The binder covered a long stretch of a tail fiber assembly protein from Pantoea, running from a patch of strands and loops rich in aromatic side chains, across a proline-containing loop, to a helical region near the end of the chain.

Target sequence, possibly one domain of the protein: MSEDKAGIVEGSGTEPVAAYESRYFVAVNERLYVDAMLIAFTQSDADSYAAQGLAELSQAEFESVGPDCQLIRGRVVKGPPLVPVLSEEASRAILSARIRDASKKIQMLTDAAELDMAQEGDSERLTAWKKYRVSLSQSDISAPLSDWLVSPD

Starting minibinder, 91 residues: MKKEELEKLYEEAEEIFEEMDEGEITIEEFREKANEVLDKLKKSVNPYVQYYMDNYFKESPDAENASDEQLVEAYKILIKNAFKFAEELMQ

Backbone model:
């Protein structure tokens, strides 16, 4: 009876009349740059974020947040370009993951060459991936992230 | 990632949004496809953009209590912001 009639819910997934309206929160770091954007789906989430000291924004303000935005006296403003500062641990984790991905690409290209299944351009791709991996292994993790190489693909 | 590749990936995201809006996929299929787009973007960008994507949008601890409409809206905002950040930070 009730399941073949969507009479209680007008088109499931359209507009729940009694649903809690989402609320939008941001966190800022010690330099007042926005460094997290969170959406509260329930009153409990909203209360928790407020208790943590996160700032609530209107949806329009929240959607206007971009890179290098700061929250100054309750207003979202574009701040000076930030050179990202990652912890050494975070930088090493990213570097290790990228080296592993490069190694997988190199192995696949090498296997294809050994099996006479290489495609046009694979030799150049193999060289590019090898150079990339060497560059990653020689990277100075204390350097700004903008200096890090982007993968060949 | 080249700018053209970024635009093509965003078009893929927009198609996924339309499929969900038209009821052609379930919420579970939508989440899977949306997360695949985010993963592709993350693996194709420099570490600065990747850092922001890993840390900037955090789902609510109680996301399982969100309605399907809330989740779809949240994913749309997340993806649009991720691509906005990628485009701006690649300049």
């Amino acid at each position: 009876m009730s399941e073949d009639k969507a009479g209680i819910v007008e088109g499931s997934g359209t507009e729940p009349v009694a649903a809690y309206e989402s609320r939008y929160f941001v966190a800022v770091n010690e330099r007042l740059y926005v460094d997290a954007m969170l959406i509260a789906f329930t009153q409990s989430d909203a209360d928790s974020y407020a208790a943590q000291g996160l700032a609530e924004l209107s949806q329009a303000e929240f959607e206007s947040v971009g890179p290098d935005c700061q929250l100054i006296r309750g207003r979202v403003v574009k701040g000076p370009p930030l050179v990202p500062v990652l912890s050494e641990e975070a930088s090493r984790a990213i570097l290790s993951a990228r080296i592993r991905d490069a190694s997988k690409k190199i192995q696949m290209l090498t296997d294809a060459a050994e099996l006479d299944m290489a495609q046009e351009g694979d030799s150049e791709r193999l060289t590019a991936w090898k150079k990339y991996r060497v560059s990653l292994s020689q990277s100075d993790i204390s350097a700004p992230l903008s200096d890090w190489l982007v993968s060949p693909d | 990632m080249k700018k053209e590749e970024l635009e093509k990936l965003y078009e893929e995201a927009e198609e996924i949004f339309e499929e969900m809006d038209e009821g052609e996929i379930t919420i579970e299929e939508f989440r899977e496809k949306a997360n695949e787009v985010l993963d592709k973007l993350k693996k194709s960008v420099n570490p600065y953009v990747q850092y922001y994507m890993d840390n900037y949008f955090k789902e609510s601890p109680d996301a399982e209590n969100a309605s399907d409409e809330q989740l779809v809206e949240a994913y749309k905002i997340l993806i649009k912001n991720a691509f906005k950040f990628a485009e701006e930070l690649m300049q």

All structures and effects on binding described here were computed, and none was measured. The starting design, which met the target mainly through its third and fourth helices and the loop between them, served as the first running best. Every change was made in the binder.

The first mutant was Y56M+Q70L. Y56, in helix 3, had rested on target D35 and M37, while Q70, in helix 4, lay against target F41 and hydrogen-bonded to S22 and the backbone of Y20 and F41. Predicted affinity was neither raised nor lowered, and the pair was not kept. M56 spread along target V34 to M37, making a backbone hydrogen bond with M37, and L70 lay against target E21, S22 and F41. New packing may have offset the lost glutamine bonds.

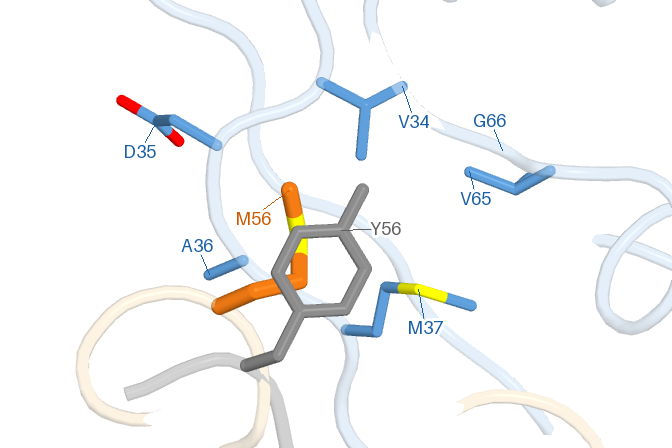
Y56M beside target V34 to M37, V65 and G66, with the old side chain gray, the new one orange and the target's residues blue. These views use one predicted model apiece and draw its polar contacts as dashes; the text follows the consensus of the predictions, so the two can differ.

In S67L+E73H, loop residue S67 had only grazed target P16, and E73, in helix 4, had hydrogen-bonded to target Q59. Once these changes were made, the binder was expected to grip more loosely than the running best. H73 kept the bond and L67 merely brushed target A18, but the binder shifted on the target. The local contacts did not explain the loss.

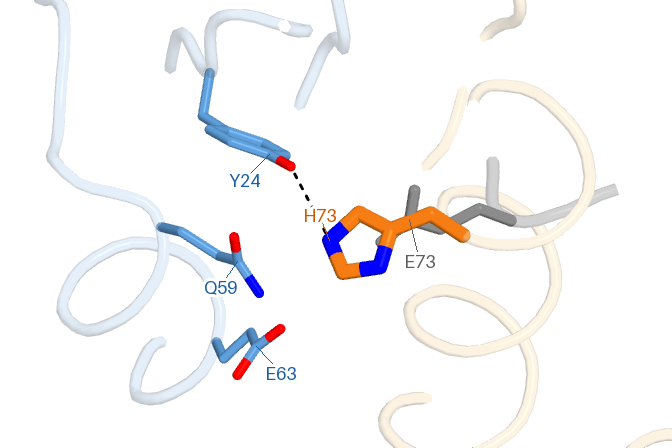
E73H with target Y24, Q59 and E63.

P47G+Q70M replaced a helix 3 proline that sat against target I94, L145 and W148, along with the hydrogen-bonding Q70. This binder was predicted to underperform the running best by a wide margin, and it could not be placed reliably on the target. Glycine removes a hydrophobic ring and loosens the backbone, which made P47G the likelier cause, although it was never tried alone.

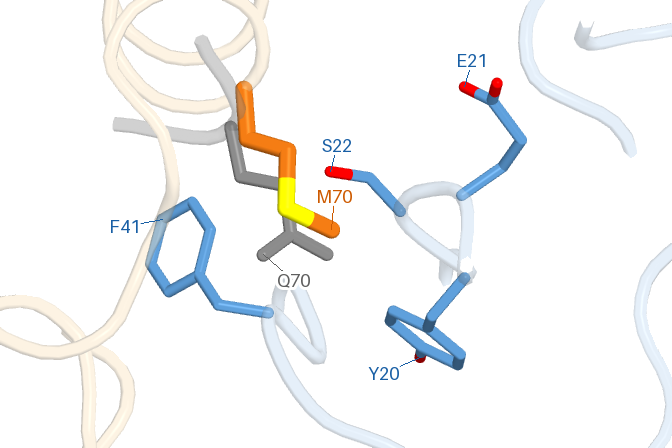
Q70M with target Y20, E21, S22 and F41.

Q50M changed a helix 3 residue that had hydrogen-bonded to target R98. Set against the running best, its computed binding was essentially indistinguishable. The binder moved, and M50 settled against target I94, apparently trading a polar contact for a hydrophobic one of similar worth.

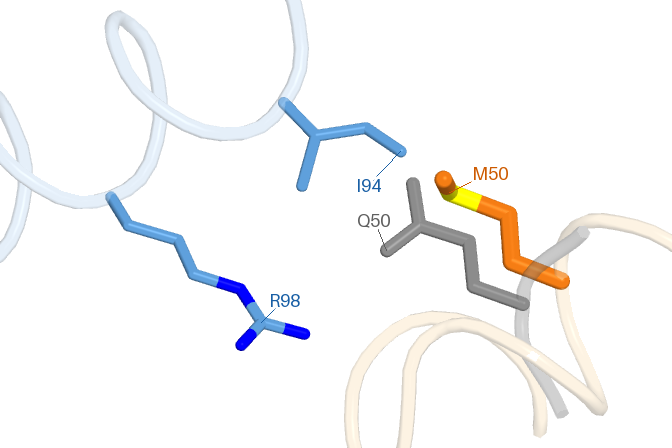
Q50M with target I94 and R98.

Y52R changed a helix 3 tyrosine that had no lasting contact with the target. Relative to the running best, it made the predicted interaction stronger. R52 formed a salt bridge with target D68, probably because its long, positive side chain could reach an acid that the tyrosine had left unused. This mutant became the running best.

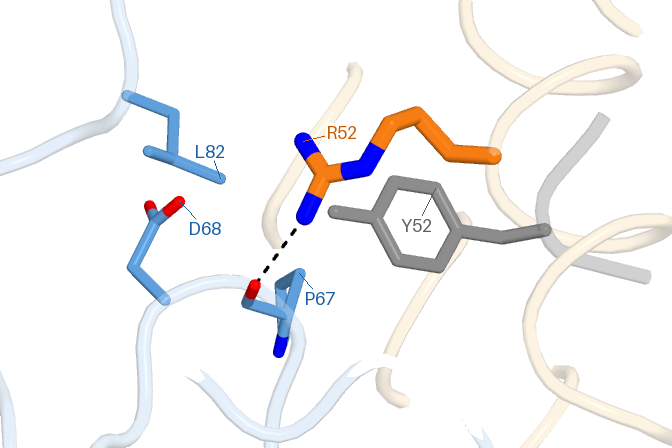
Y52R with target P67, D68 and L82, the old binder laid onto the new pose.

Next came Y56V+S60F. In the running best, Y56 lay along target V34, D35 and M37, with hydrogen bonds to the backbone of V34 and M37; loop residue S60 touched target F41 and hydrogen-bonded to Y49. Modelled affinity was raised, and both changes were carried forward. V56 kept the D35 and M37 contacts, including the backbone bond, F60 lay against target F41, and R52 gained contact with target L82. Pairing aromatic rings plausibly helped, but the two changes were not separated.

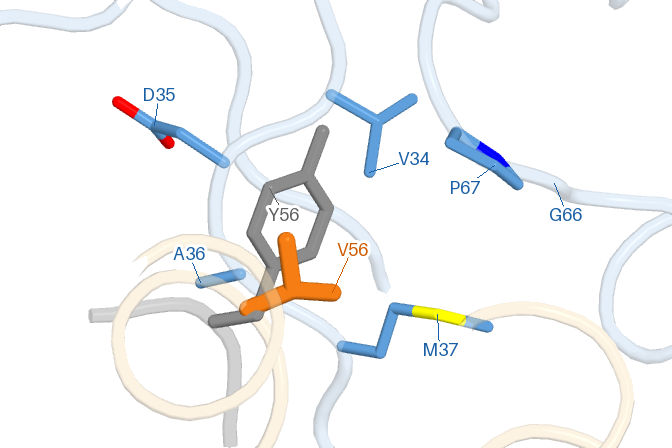
Y56V with target V34 to M37, G66 and P67.

P61E+A66T altered the same binder loop, where P61 had skimmed target Y49 and A66 had rested on target F41. With these in place, the predicted grip was far looser than that of the running best. E61 found no stable partner, and T66 still touched F41, but binder Q70 no longer packed against that ring. A new charge or a branched side chain may have disturbed the loop's fit around it.

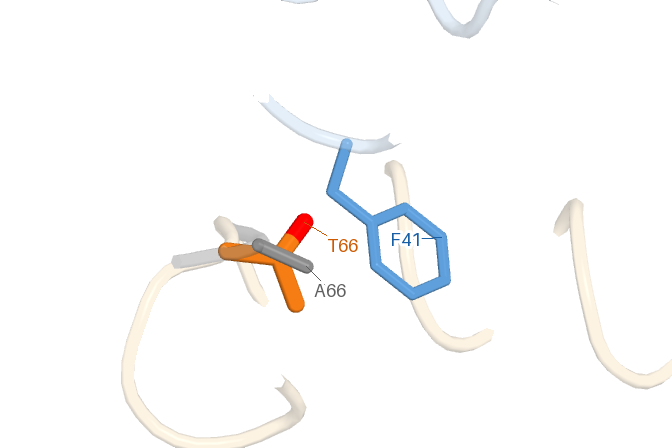
A66T with target F41, the old binder laid onto the new pose.

N81V replaced a helix 4 asparagine lying at the fringe of target M37, F62 and E63. In the prediction, this binder matched the running best and was not kept. V81 made firmer contact with M37 and E63, but the added packing evidently counted for little.

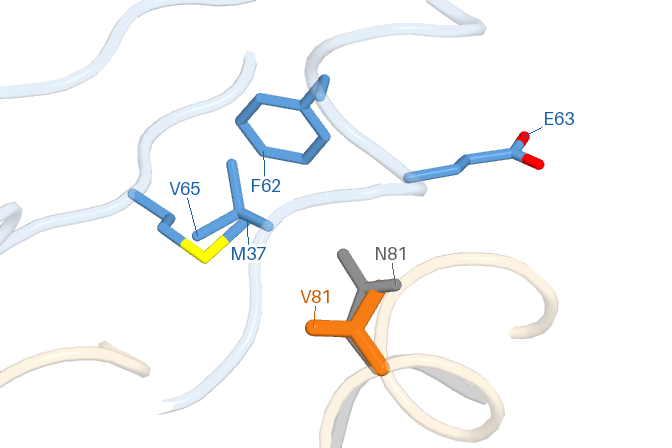
N81V with target M37, F62, E63 and V65, the old binder laid onto the new pose.

In A63G+E73Q, loop residue A63 had lightly touched target F41, and E73 had held its hydrogen bond to target Q59. Compared with the running best, computed binding was about the same. G63 lost contact while Q73 kept the bond, suggesting that neither that methyl group nor the negative charge mattered much.

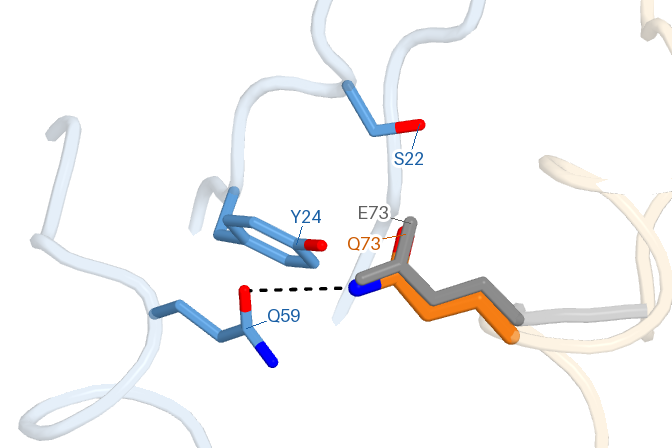
E73Q with target S22, Y24 and Q59.

Y48I+A74E replaced a helix 3 tyrosine lying against target P84 and L145 and a helix 4 alanine facing target F41. The changes made the predicted interaction much weaker. I48 retained only P84. E74 pushed among target S22, Y24, I39 and F41, hydrogen-bonding to S22 and Y24, while binder I77 lost Y24 and Q70 lost its bond to the F41 backbone. Burying an acid in a largely hydrophobic site probably cost more than its bonds returned, though losing the tyrosine could also have contributed.

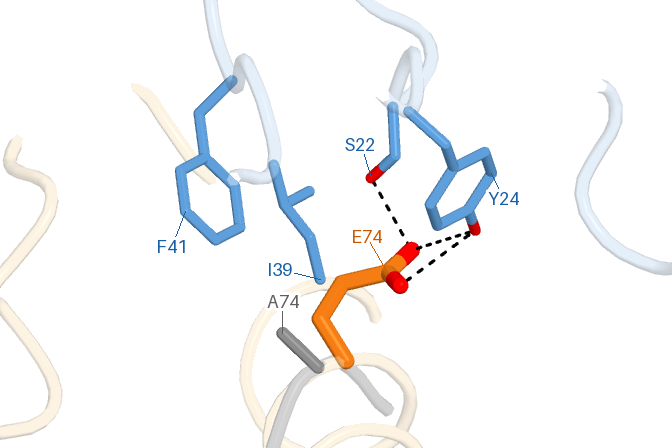
A74E with target S22, Y24, I39 and F41, the old binder laid onto the new pose.

R52E+A66E changed the arginine that paired with target D68 and leaned on L82, plus the alanine against target F41. Predicted affinity fell sharply, and no dependable binding arrangement emerged. Repulsion between E52 and D68 was a natural explanation, but so was a charge forced against F41, and this mutant could not distinguish them.

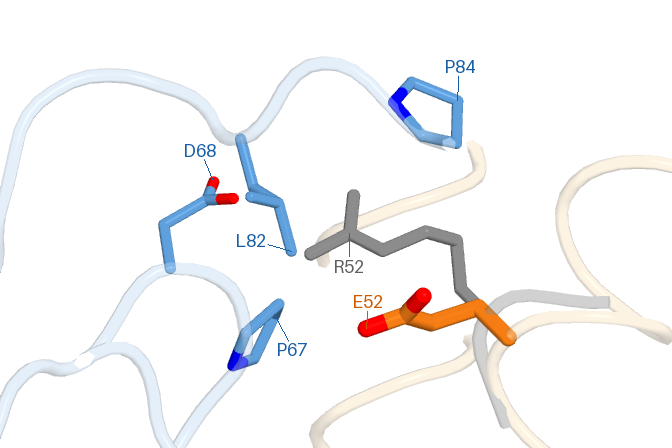
R52E with target P67, D68, L82 and P84, the variant laid onto the earlier design's pose.

K84W+F85V changed neighbors in helix 4. K84 had hydrogen-bonded to the backbone of target S64, and F85 had covered target M37 and V65 to P67. Once altered, the binder was expected to hold about as tightly as the running best, which stayed in place. W84 lay across target S64 to P67, while V85 reached only P67. The tryptophan seemed to take over much of the surface that the phenylalanine gave up.

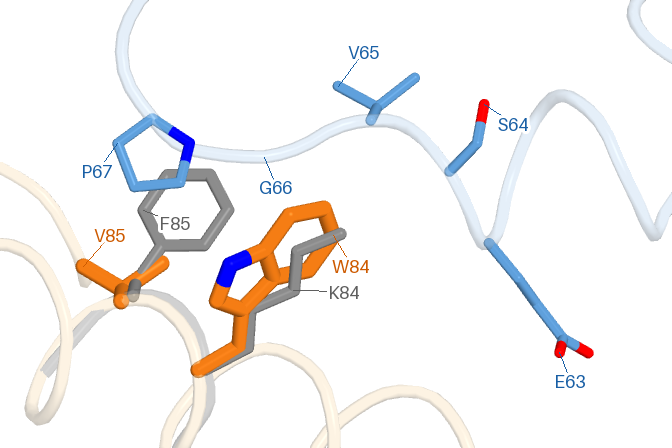
K84W+F85V with target E63 to P67, the old binder laid onto the new pose.

A63I+E73D returned to the alanine at the edge of target F41 and the glutamate bonded to target Q59. This binder matched the running best in the calculation. Neither I63 nor the shorter D73 kept a consistent contact, implying that the Q59 bond was dispensable.

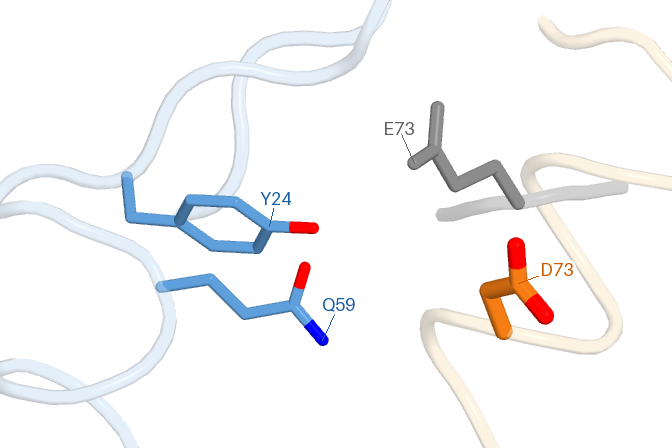
E73D with target Y24 and Q59.

N46D+P61L changed two loop residues: N46, just before helix 3, had no regular partner, and P61 only brushed target Y49. Set against the running best, the mutant's predicted binding was superior, and it became the new running best. D46 formed a salt bridge with target R98, and L61 joined the side chains around target F41. Binder P47 and Y48 also gained contacts with target A97 and I94, respectively. Both changes suited their surroundings, so neither could take sole credit.

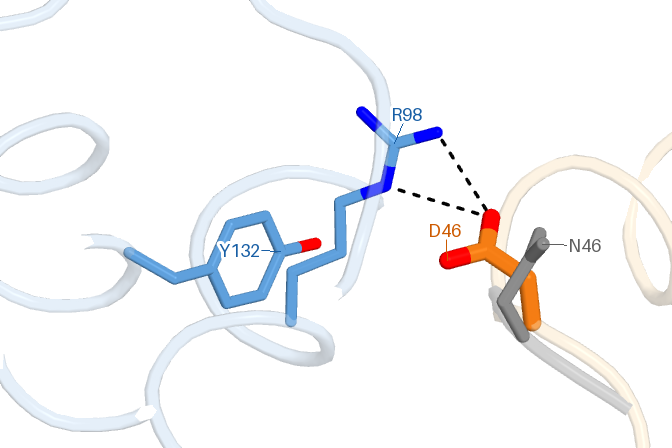
N46D with target R98 and Y132, the old binder laid onto the new pose.

K84N replaced a lysine that now lay along target V65 and G66. It made the modelled interaction weaker and was dropped. N84 had no sustained contact. Since tryptophan had been tolerated here alongside F85V, the position probably needed reach more than positive charge.

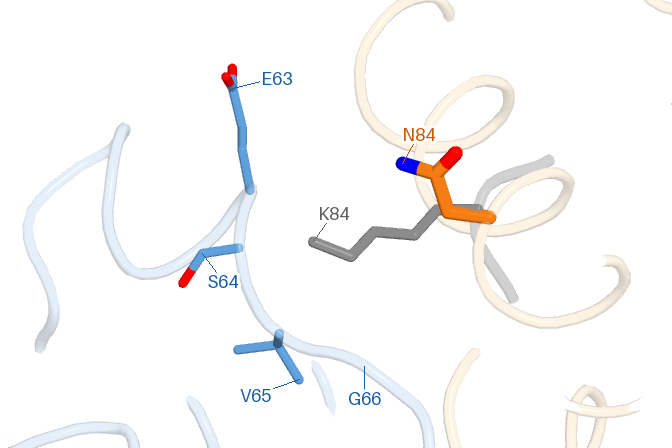
K84N with target E63 to G66.

N65G changed a loop residue in glancing contact with target T42. Predicted affinity stayed roughly level with the running best. G65 only skirted target F41 and T42, consistent with a peripheral position where the side chain contributed little.

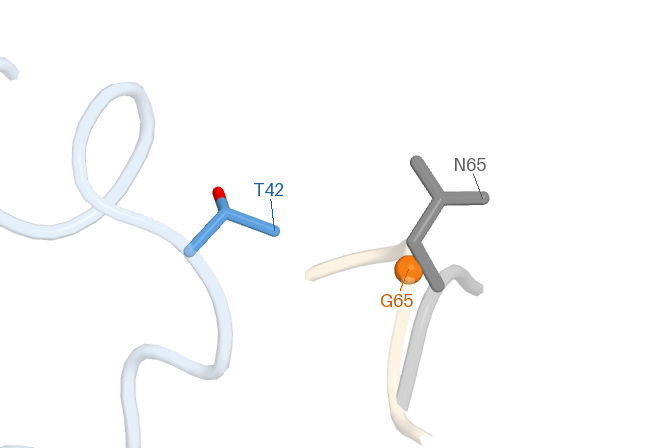
N65G with target T42.

E73K reversed the charge of the residue bonded to target Q59. The binder was again expected to grip about as tightly as the running best, and the change was not kept. K73 still hydrogen-bonded to Q59, whose neutral amide can both donate and accept. This tolerance hinted that the earlier loss came from S67L or from histidine's shape.

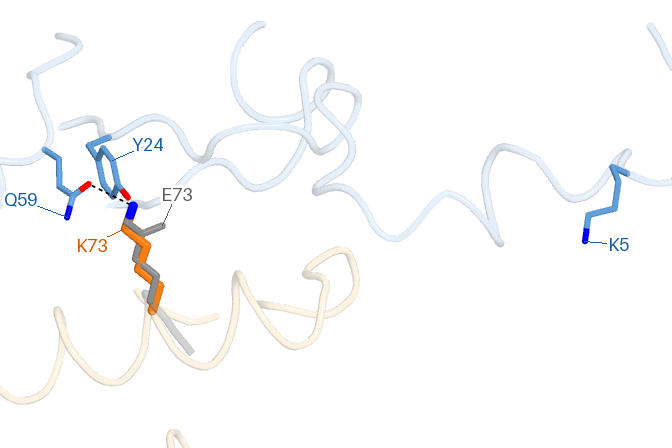
E73K with target K5, Y24 and Q59.

The best design overall carried N46D+Y52R+Y56V+S60F+P61L. It was predicted to bind far better than the start, with a confidently modelled interface.

Final sequence: MKKEELEKLYEEAEEIFEEMDEGEITIEEFREKANEVLDKLKKSVDPYVQYRMDNVFKEFLDAENASDEQLVEAYKILIKNAFKFAEELMQ

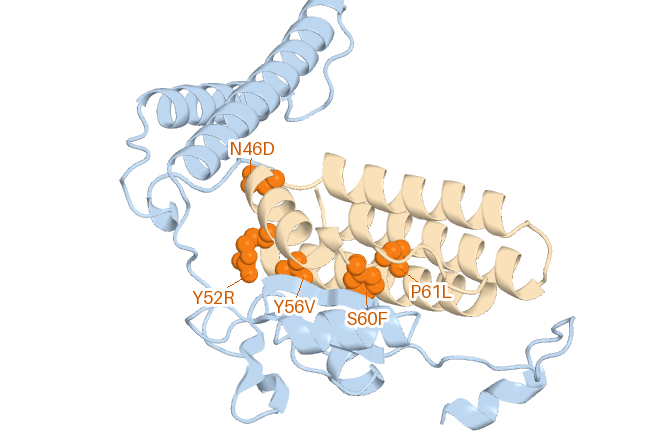
The whole final complex, with the target pale blue, the binder pale orange and the side chains that differ from the start as orange spheres.

Taken together, the predictions favored a hydrophobic interface supported by complementary charges. Arginine at binder position 52, facing target D68, was the only gain traced to a single change; aspartate at 46, facing target R98, came as part of a favorable pair. Around target M37, I39, F41 and F62, they favored nonpolar side chains: valine at binder 56 and phenylalanine at 60, both also making backbone hydrogen bonds to the target strand, leucine at 61, and small alanines at 66 and 74. They also supported keeping binder P47 and Y48 against the target's helical region, and a long or large side chain at 84, with either 84 or 85 covering target V65 to P67.

Binder positions 50, 63, 65 and 81 accepted the replacements tried without predicted benefit, as did 73 in most mutants. The predictions argued against asparagine at 84 and, on evidence from paired changes only, against glycine at 47, isoleucine at 48, an acid at 52, threonine at 66, and glutamate at 61, 66 or 74 near target F41.